Interviewer: The target is a phosphopantetheine-binding protein from Actinomycetes.

Target sequence: MAQNTEIGENTTSSTSSPDIGARVRDVVGSLVPGGRREVETGDQLTDLGFDSLGTLELAMALETEFDLGEVPEGQAVEMATVGDIEKLVSSLIGPTAAPGPQ

Starting nanobody: QVQLVESGGGLVQAGASLRLSCAASGSLLLFLNYVMGWYRQAPGKQRELVAAISSGGGSTNYADSVKGRFTISRDRAKNMVYLQMNSLKPEDTAVYYCNFELSSRGGTYDSWGQGTQVTVSS

Predicted starting complex, target first:
């Protein structure tokens, strides 16, 4: 009698887009000064306690977690909120929209 | 940690030129304020600053012993820093290290390359 419930919920958890965002939030949360906590897309990095050094550590952790490569020339993205980071990482590693024919 | 890879060292005659390159890892460094530079260490001597450049490229600093001969520059998009070394002297013989430094109120982060040998024969 205990079939399908967990499998169905995991399957329907919309892991494609939120998976990247959830992974970003996990990395950010693991590096919040003062100890690991859950973070939200709308959270400001400065409100979470990140300074320049903390942001460097976050940048390095994100680059490792997602195997980030080159930033396209002319990329003008701020890293002020957790959501800004989610957008930046998504644009760098593989949008759900396929790149044009290349 | 920020990885730094130096290249361009070698053996040259006095009066020759060399260009050192340093590649910094990290696609997200573009959004940070930091300093990169070159230090050198000859056998039995202390490591000394040679040249430094801000991440924006607008501020440079040189050791007196290299002013007018060496030029530091950078490629922001590639996270590259260069040291053009002209009119080389035997006294310039050393291992040259690339350095990355980021300072904040909470502390300083430093990263160093493994070094590239420059040997200037008379």
């Amino acid at each position: 009698m205990a079939q399908n419930t967990e499998i169905g919920e995991n399957t329907t958890s919309s892991t494609s887009s939120p998976d990247i965002g959830a992974r970003v939030r996990d990395v950010v949360g693991s590096l919040v000064p003062g100890g690991r906590r859950e973070v939200e897309t709308g959270d400001q990095l400065t409100d979470l306690g990140f300074d320049s050094l903390g942001t460097l550590e976050l940048a390095m952790a994100l680059e490792t977690e997602f195997d980030l490569g080159e930033v396209p020339e002319g990329q003008a993205v701020e890293m002020a909120t957790v959501g800004d980071i989610e957008k930046l990482v998504s644009s760098l590693i593989g949008p759900t929209a396929a790149p044009g024919p290349q | 940690q920020v990885q730094l890879v130096e290249s361009g060292g070698g053996l040259v005659q006095a009066g020759a030129s060399l260009r050192l390159s340093c590649a910094a890892s990290g696609s997200l460094l573009l959004f940070l304020n930091y300093v990169m530079g070159w230090y050198r260490q000859a056998p039995g001597k202390q490591r000394e600053l040679v040249a430094a450049i801000s991440s924006g490229g607008g501020s440079t600093n040189y050791a007196d012993s290299v002013k007018g001969r060496f030029t530091i520059s950078r490629d922001r998009a590639k996270n590259m820093v260069y040291l053009q070394m002209n009119s080389l002297k035997p006294e310039d013989t050393a291992v040259y290290y690339c350095n990355f430094e980021l300072s904040s109120r909470g502390g300083t982060y430093d990263s160093w390359g493994q070094g590239t040998q420059v040997t200037v024969s008379s």

Designer: Every structure and effect on binding here is a computed prediction, not a measurement.

Interviewer: Numbering each chain sequentially, what does the nanobody mutant Phe31→Leu/Leu32→Val/Gly106→Arg do?

Designer: It ranks far higher and becomes the parent. The starting design has no reliable binding pose. Now, in CDR1, Leu31 rests against the target's Val77 and Ile85, and Val32 against its Thr55 and Leu56. In CDR3, Arg106 forms salt bridges with the target's Asp51 and Glu57 and touches its Leu53. Smaller hydrophobic side chains may fit better while the positive charge complements the acids, but no single mutation can take the credit.

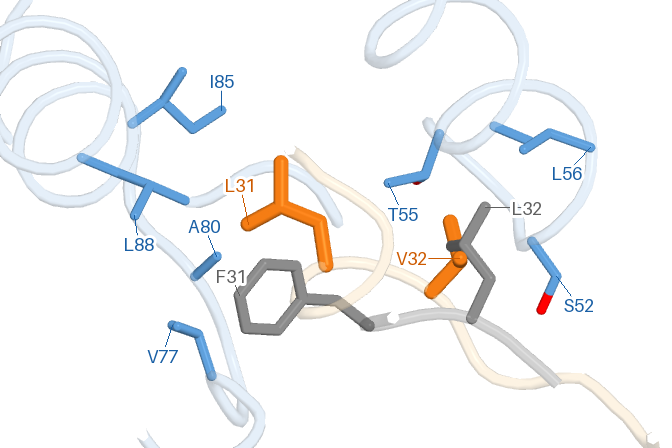
Phe31→Leu/Leu32→Val, with old side chains gray, new ones orange and target residues blue, including Thr55, Leu56, Val77 and Ile85. Each close-up shows one of several predicted models, with close polar atoms joined by dashes; the text counts only contacts that most of the models share.

Interviewer: What about Ser27→Arg/Asn33→Ser/Tyr109→Val?

Designer: The calculation strongly disfavors it, and no dependable pose remains. In the parent, CDR1's Ser27 sits against the target's Glu63 and Leu68, hydrogen-bonding through its own backbone to Glu63 and also to the backbone of the target's Glu70. CDR3's Tyr109 covers the target's Leu56, while Asn33 in CDR1 has no consistent partner. Arginine might crowd the serine's site, or valine might fall short of Leu56.

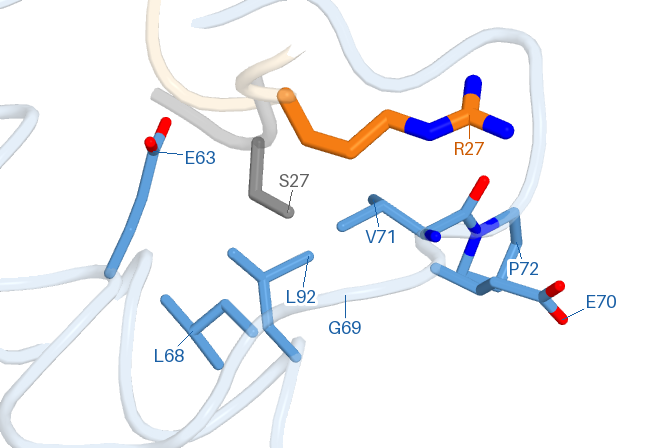
Ser27→Arg near the target's Glu63, Leu68 and Glu70.

Interviewer: And Ser27→Trp alone?

Designer: That is predicted to destabilize the complex severely. The model can no longer place the nanobody with confidence, and this time position 27 alone is responsible. A bulky indole probably cannot occupy the spot where serine hydrogen-bonds to the target's Glu70 backbone.

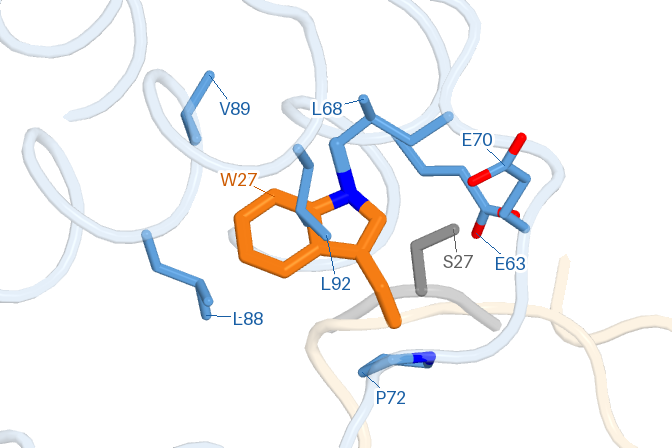
Ser27→Trp with the target's Glu63, Leu68, Glu70 and Pro72.

Interviewer: How does the neighboring Leu28→Phe fare?

Designer: It ranks far lower, with no settled pose. The parent's Leu28 nestles among the target's Ala59, Leu62, Glu63, Leu68 and Leu88, and its backbone hydrogen-bonds to Glu63. Phenylalanine is hydrophobic too, so I infer that this pocket cares about shape and has little room for a rigid ring.

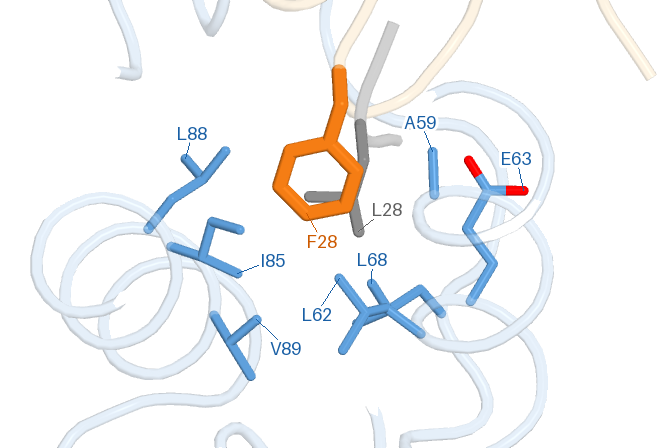
Leu28→Phe among the target's Ala59, Leu62, Leu68 and Leu88.

Interviewer: What happens with Gly26→Asp/Ser27→Asp/Leu28→Ile in CDR1?

Designer: This mutant is heavily disfavored and has no trustworthy pose. Gly26 only grazes the target's Glu63 and Val71, but the new aspartates would bring negative charge near its Glu63 and Glu70. Isoleucine also branches closer to the backbone than leucine, which may not suit the pocket. Any of these could contribute.

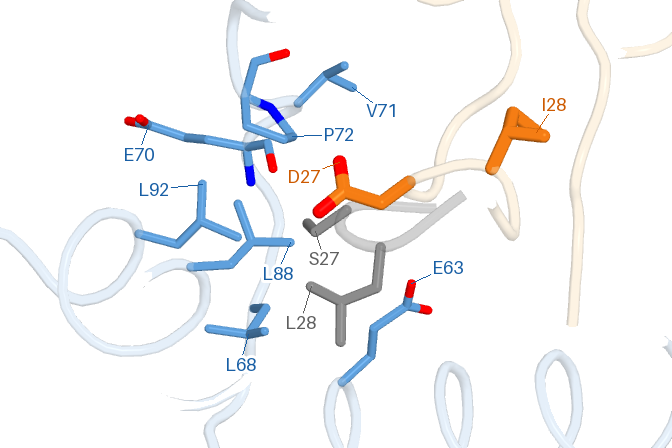
Ser27→Asp/Leu28→Ile overlaid on the parent's pose, near the target's Glu63, Leu68 and Glu70.

Interviewer: Take Asn33→Pro/Leu102→Trp/Gly107→Asp.

Designer: The prediction is a much less stable complex, with the binding position uncertain. CDR3's Leu102 lies against the target's Ser52, Leu53 and Leu56, where tryptophan may be too large. The binder's Asn33 and Gly107 make no lasting contacts, though proline and aspartate could alter the shapes of their loops.

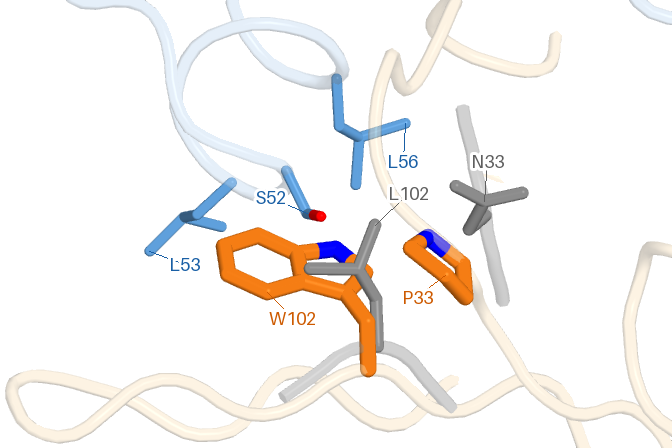
Asn33→Pro/Leu102→Trp overlaid on the parent's pose, beside the target's Ser52, Leu53 and Leu56.

Interviewer: What does Ser27→Ile do?

Designer: It ranks far below the parent and loses the defined pose. Isoleucine is much smaller than tryptophan, but it still adds bulk and lacks a hydroxyl to offer the target's Glu70 backbone. Both results suggest that this site wants something small and polar.

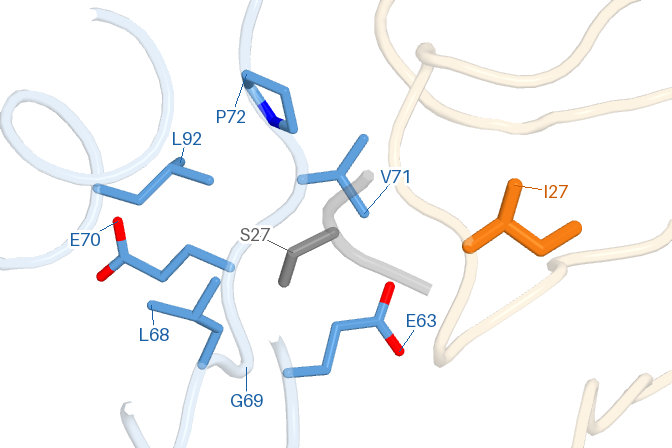
Ser27→Ile overlaid on the parent's pose, near the target's Glu63, Leu68 and Glu70.

Interviewer: And Ser27→Gly/Leu30→Asn/Leu102→Ser?

Designer: The calculation disfavors it by a wide margin and finds no convincing arrangement. CDR1's Leu30 normally leans on the target's Pro72, Gln75 and Ala76, with a backbone-to-backbone hydrogen bond to its Val77. This mutant trades both that leucine and Leu102 for smaller polar residues and removes Ser27's hydroxyl, so it plausibly gives up packing and hydrogen bonding together.

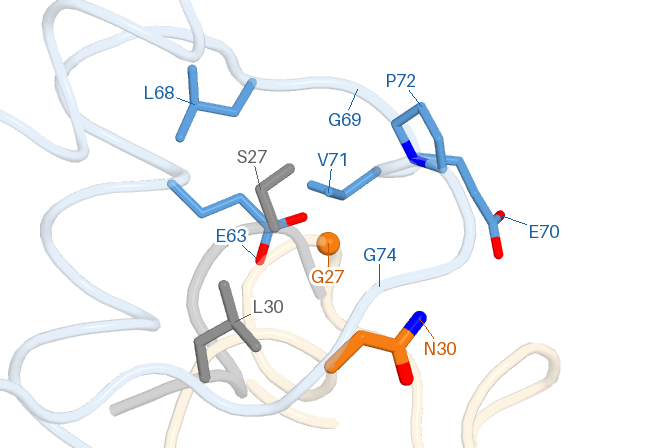
Ser27→Gly/Leu30→Asn with the target's Glu63, Glu70, Pro72 and Gly74.

Interviewer: Where does Gly26→Ile/Leu31→Tyr/Arg106→Lys land?

Designer: Far lower in the ranking, without a reliable pose. Tyrosine puts a ring where Leu31 meets the target's Val77 and Ile85, recalling the starting phenylalanine. Lysine keeps the charge but may not bridge the target's Asp51 and Glu57 as arginine does, and isoleucine restricts a flexible glycine position. These possibilities cannot be separated here.

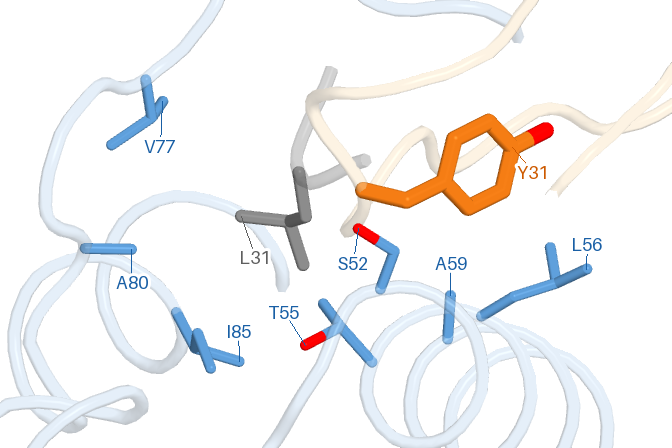
Leu31→Tyr overlaid on the parent's pose, near the target's Val77, Ala80 and Ile85.

Interviewer: What comes of Val32→Ile?

Designer: It is predicted to destabilize the complex. Ile32 still touches the target's Thr55 and Leu56, but the binder's Leu30 loses its backbone hydrogen bond to the target's Val77. The extra carbon may nudge CDR1 out of position, so a mutation can keep its own contacts while costing a neighbor's.

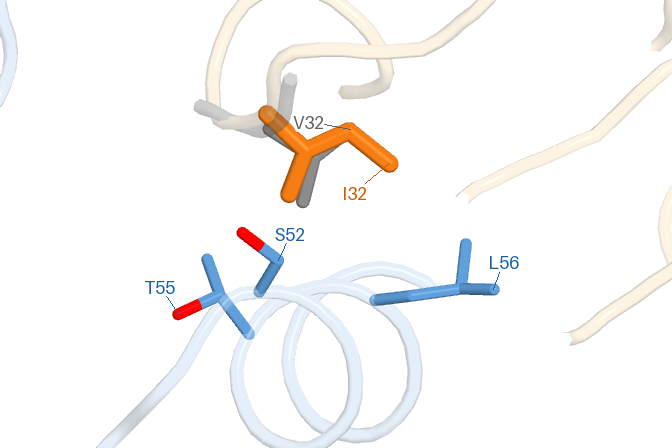
Val32→Ile beside the target's Ser52, Thr55 and Leu56.

Interviewer: How about Ser27→Thr/Leu28→Arg/Tyr109→Phe?

Designer: It is strongly disfavored, and the pose becomes uncertain. Arginine would carry a charge into Leu28's largely hydrophobic pocket, which is a likely problem. Threonine keeps Ser27's hydroxyl, and phenylalanine keeps the ring that Tyr109 sets against the target's Leu56, but this combination cannot show whether either is tolerated.

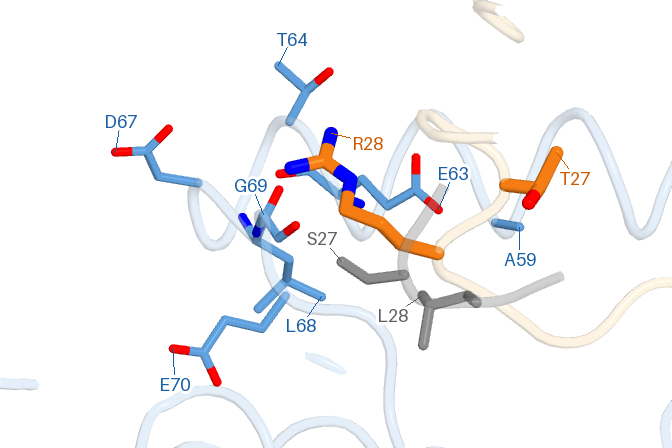
Ser27→Thr/Leu28→Arg overlaid on the parent's pose, near the target's Ala59, Glu63 and Leu68.

Interviewer: What is the effect of Leu30→His?

Designer: A large predicted destabilization, leaving no clear pose. A flat, polar ring replaces the leucine lying against the target's Pro72, Gln75 and Ala76. The backbone bond to its Val77 needs no particular side chain, so I suspect leucine's packing holds the loop where that bond can form.

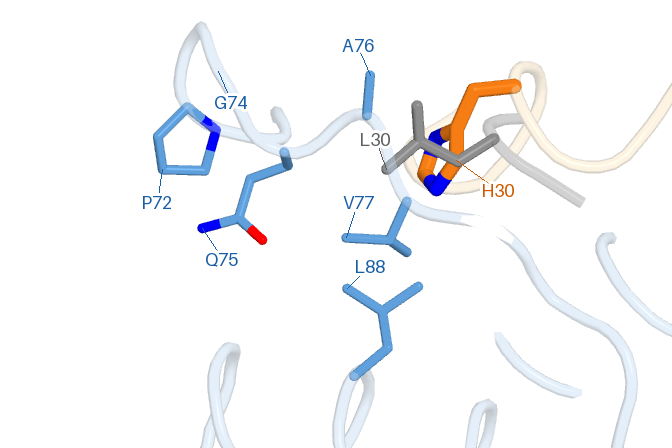
Leu30→His with the target's Pro72, Gln75, Ala76 and Val77.

Interviewer: And Leu102→Ile?

Designer: That ranks higher and is carried forward as the parent. Ile102 touches the target's Ser52, Leu53 and Leu56, just as leucine does, while over in CDR1, Leu28 gains a contact with the target's Val89. The local contacts don't explain the gain, though the different branching may let the whole nanobody seat more snugly.

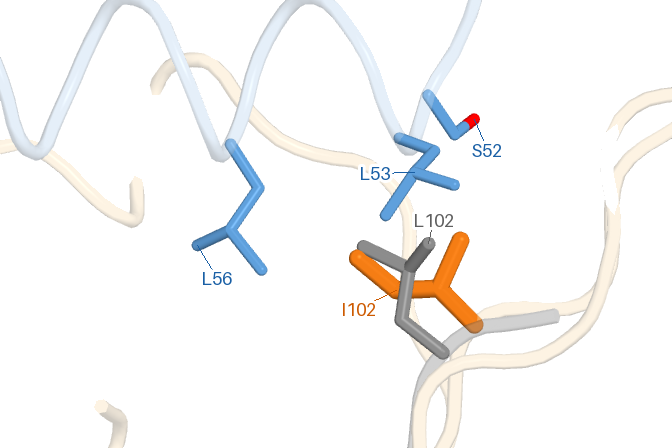
Leu102→Ile against the target's Ser52, Leu53 and Leu56.

Interviewer: What does Asn33→His do on that background?

Designer: It is predicted to stabilize the complex, so the parent now includes it. Asn33 only brushes the target's Ser52 and Glu78, whereas His33 makes a hydrogen bond to Ser52. That bond comes from the binder's backbone, so the ring probably helps indirectly, by positioning the loop.

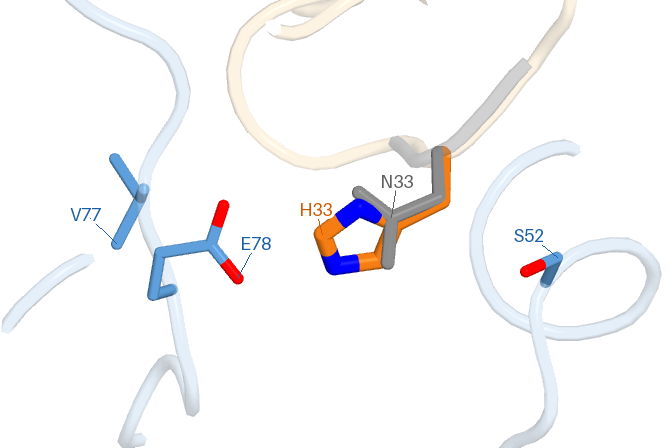
Asn33→His near the target's Ser52, Val77 and Glu78.

Interviewer: How does Leu28→Phe fare in this parent?

Designer: Again it ranks far lower, and the nanobody has no secure placement. Leu28's pocket now includes the target's Val89 alongside Ala59, Leu62, Leu68 and Leu88. The same result on both backgrounds strengthens the inference that the ring fits poorly there.

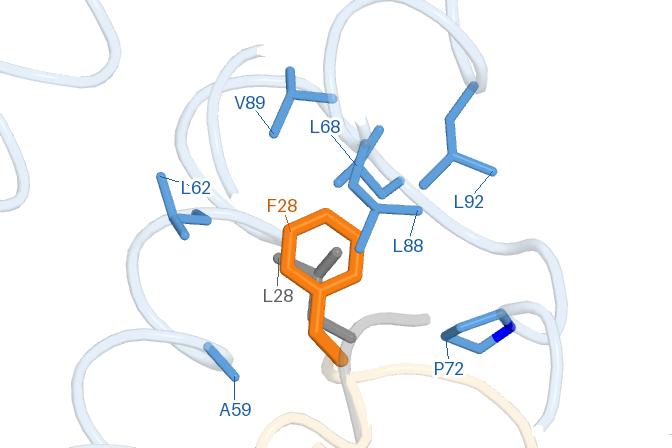
Leu28→Phe among the target's Leu62, Leu68, Leu88 and Val89.

Interviewer: What about Ile102→Val/Ser103→Leu/Gly107→Tyr in CDR3?

Designer: The calculation sharply disfavors it and yields no firm pose. Valine offers less surface to the target's Ser52, Leu53 and Leu56. The binder's Ser103 and Gly107 have no regular target partners, but bulky replacements could distort the loop that presents Arg106. The cause remains open.

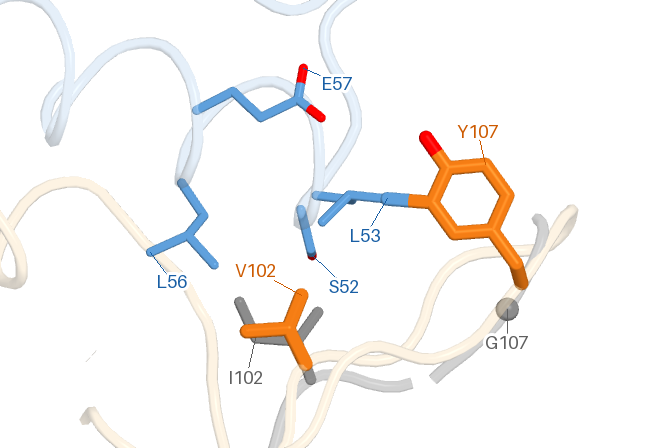
Ile102→Val/Gly107→Tyr near the target's Ser52, Leu53, Leu56 and Glu57.

Interviewer: And Leu30→Tyr/Phe100→Glu/Tyr109→Met?

Designer: It is predicted to destabilize the complex greatly, with no credible pose. In this parent, Leu30 meets the target's Pro72, Gly74 and Gln75, where tyrosine may fit badly. CDR3's Phe100 and Tyr109 both cover the target's Leu56, and Tyr109 also reaches its Leu53. The mutant removes both rings and puts a charge beside that hydrophobic patch.

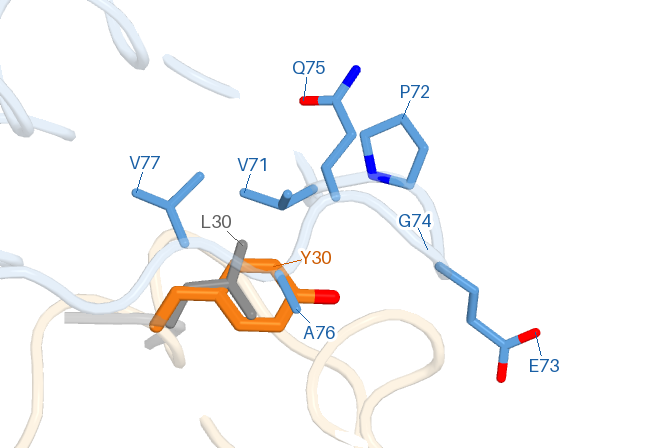
Leu30→Tyr with the target's Pro72, Gly74, Gln75 and Val77.

Interviewer: Which design comes out best overall?

Designer: The one carrying Phe31→Leu/Leu32→Val/Asn33→His/Leu102→Ile/Gly106→Arg. It ranks far above the start and has a confidently predicted interface.

Final sequence: QVQLVESGGGLVQAGASLRLSCAASGSLLLLVHYVMGWYRQAPGKQRELVAAISSGGGSTNYADSVKGRFTISRDRAKNMVYLQMNSLKPEDTAVYYCNFEISSRRGTYDSWGQGTQVTVSS

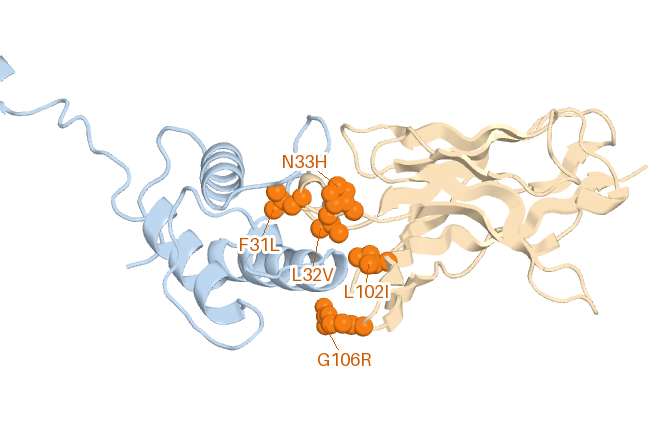
The whole final complex, with the target pale blue, the binder pale orange and side chains that differ from the start as orange spheres.

Interviewer: So what does this target want from a binder?

Designer: The predictions favor a closely fitted CDR1 built on aliphatic side chains. Leu28 fills the pocket around the target's Leu62, Leu68, Leu88 and Val89. Leu30 lies along its Pro72 to Gln75 loop, Leu31 meets its Val77, Ile85 and Leu88, and compact Val32 sits on its Thr55 and Leu56. Hydrogen bonds appear to hold the loop in place: small, polar Ser27 to the target's Glu63, Gly69 and Glu70, Leu28 to Glu63, Leu30 to Val77, and His33 to Ser52.

In CDR3, they favor hydrophobic cover for the patch around the target's Leu53 and Leu56, from Phe100, Tyr109 and Ile102, with isoleucine preferred to leucine there. Positively charged Arg106 pairs with the target's Asp51. The framework's Val2, Ala77 and Asn79 add packing against the target's Leu56, Glu73 and Val71, respectively.

The clearest things to avoid, judging by the single mutations, are tryptophan or isoleucine at binder position 27, phenylalanine at 28, histidine at 30 and, less severely, isoleucine at 32. Acids near the target's Glu63, charges at hydrophobic sites and extra bulk in CDR3 also look unfavorable, though that evidence comes only from combined mutations.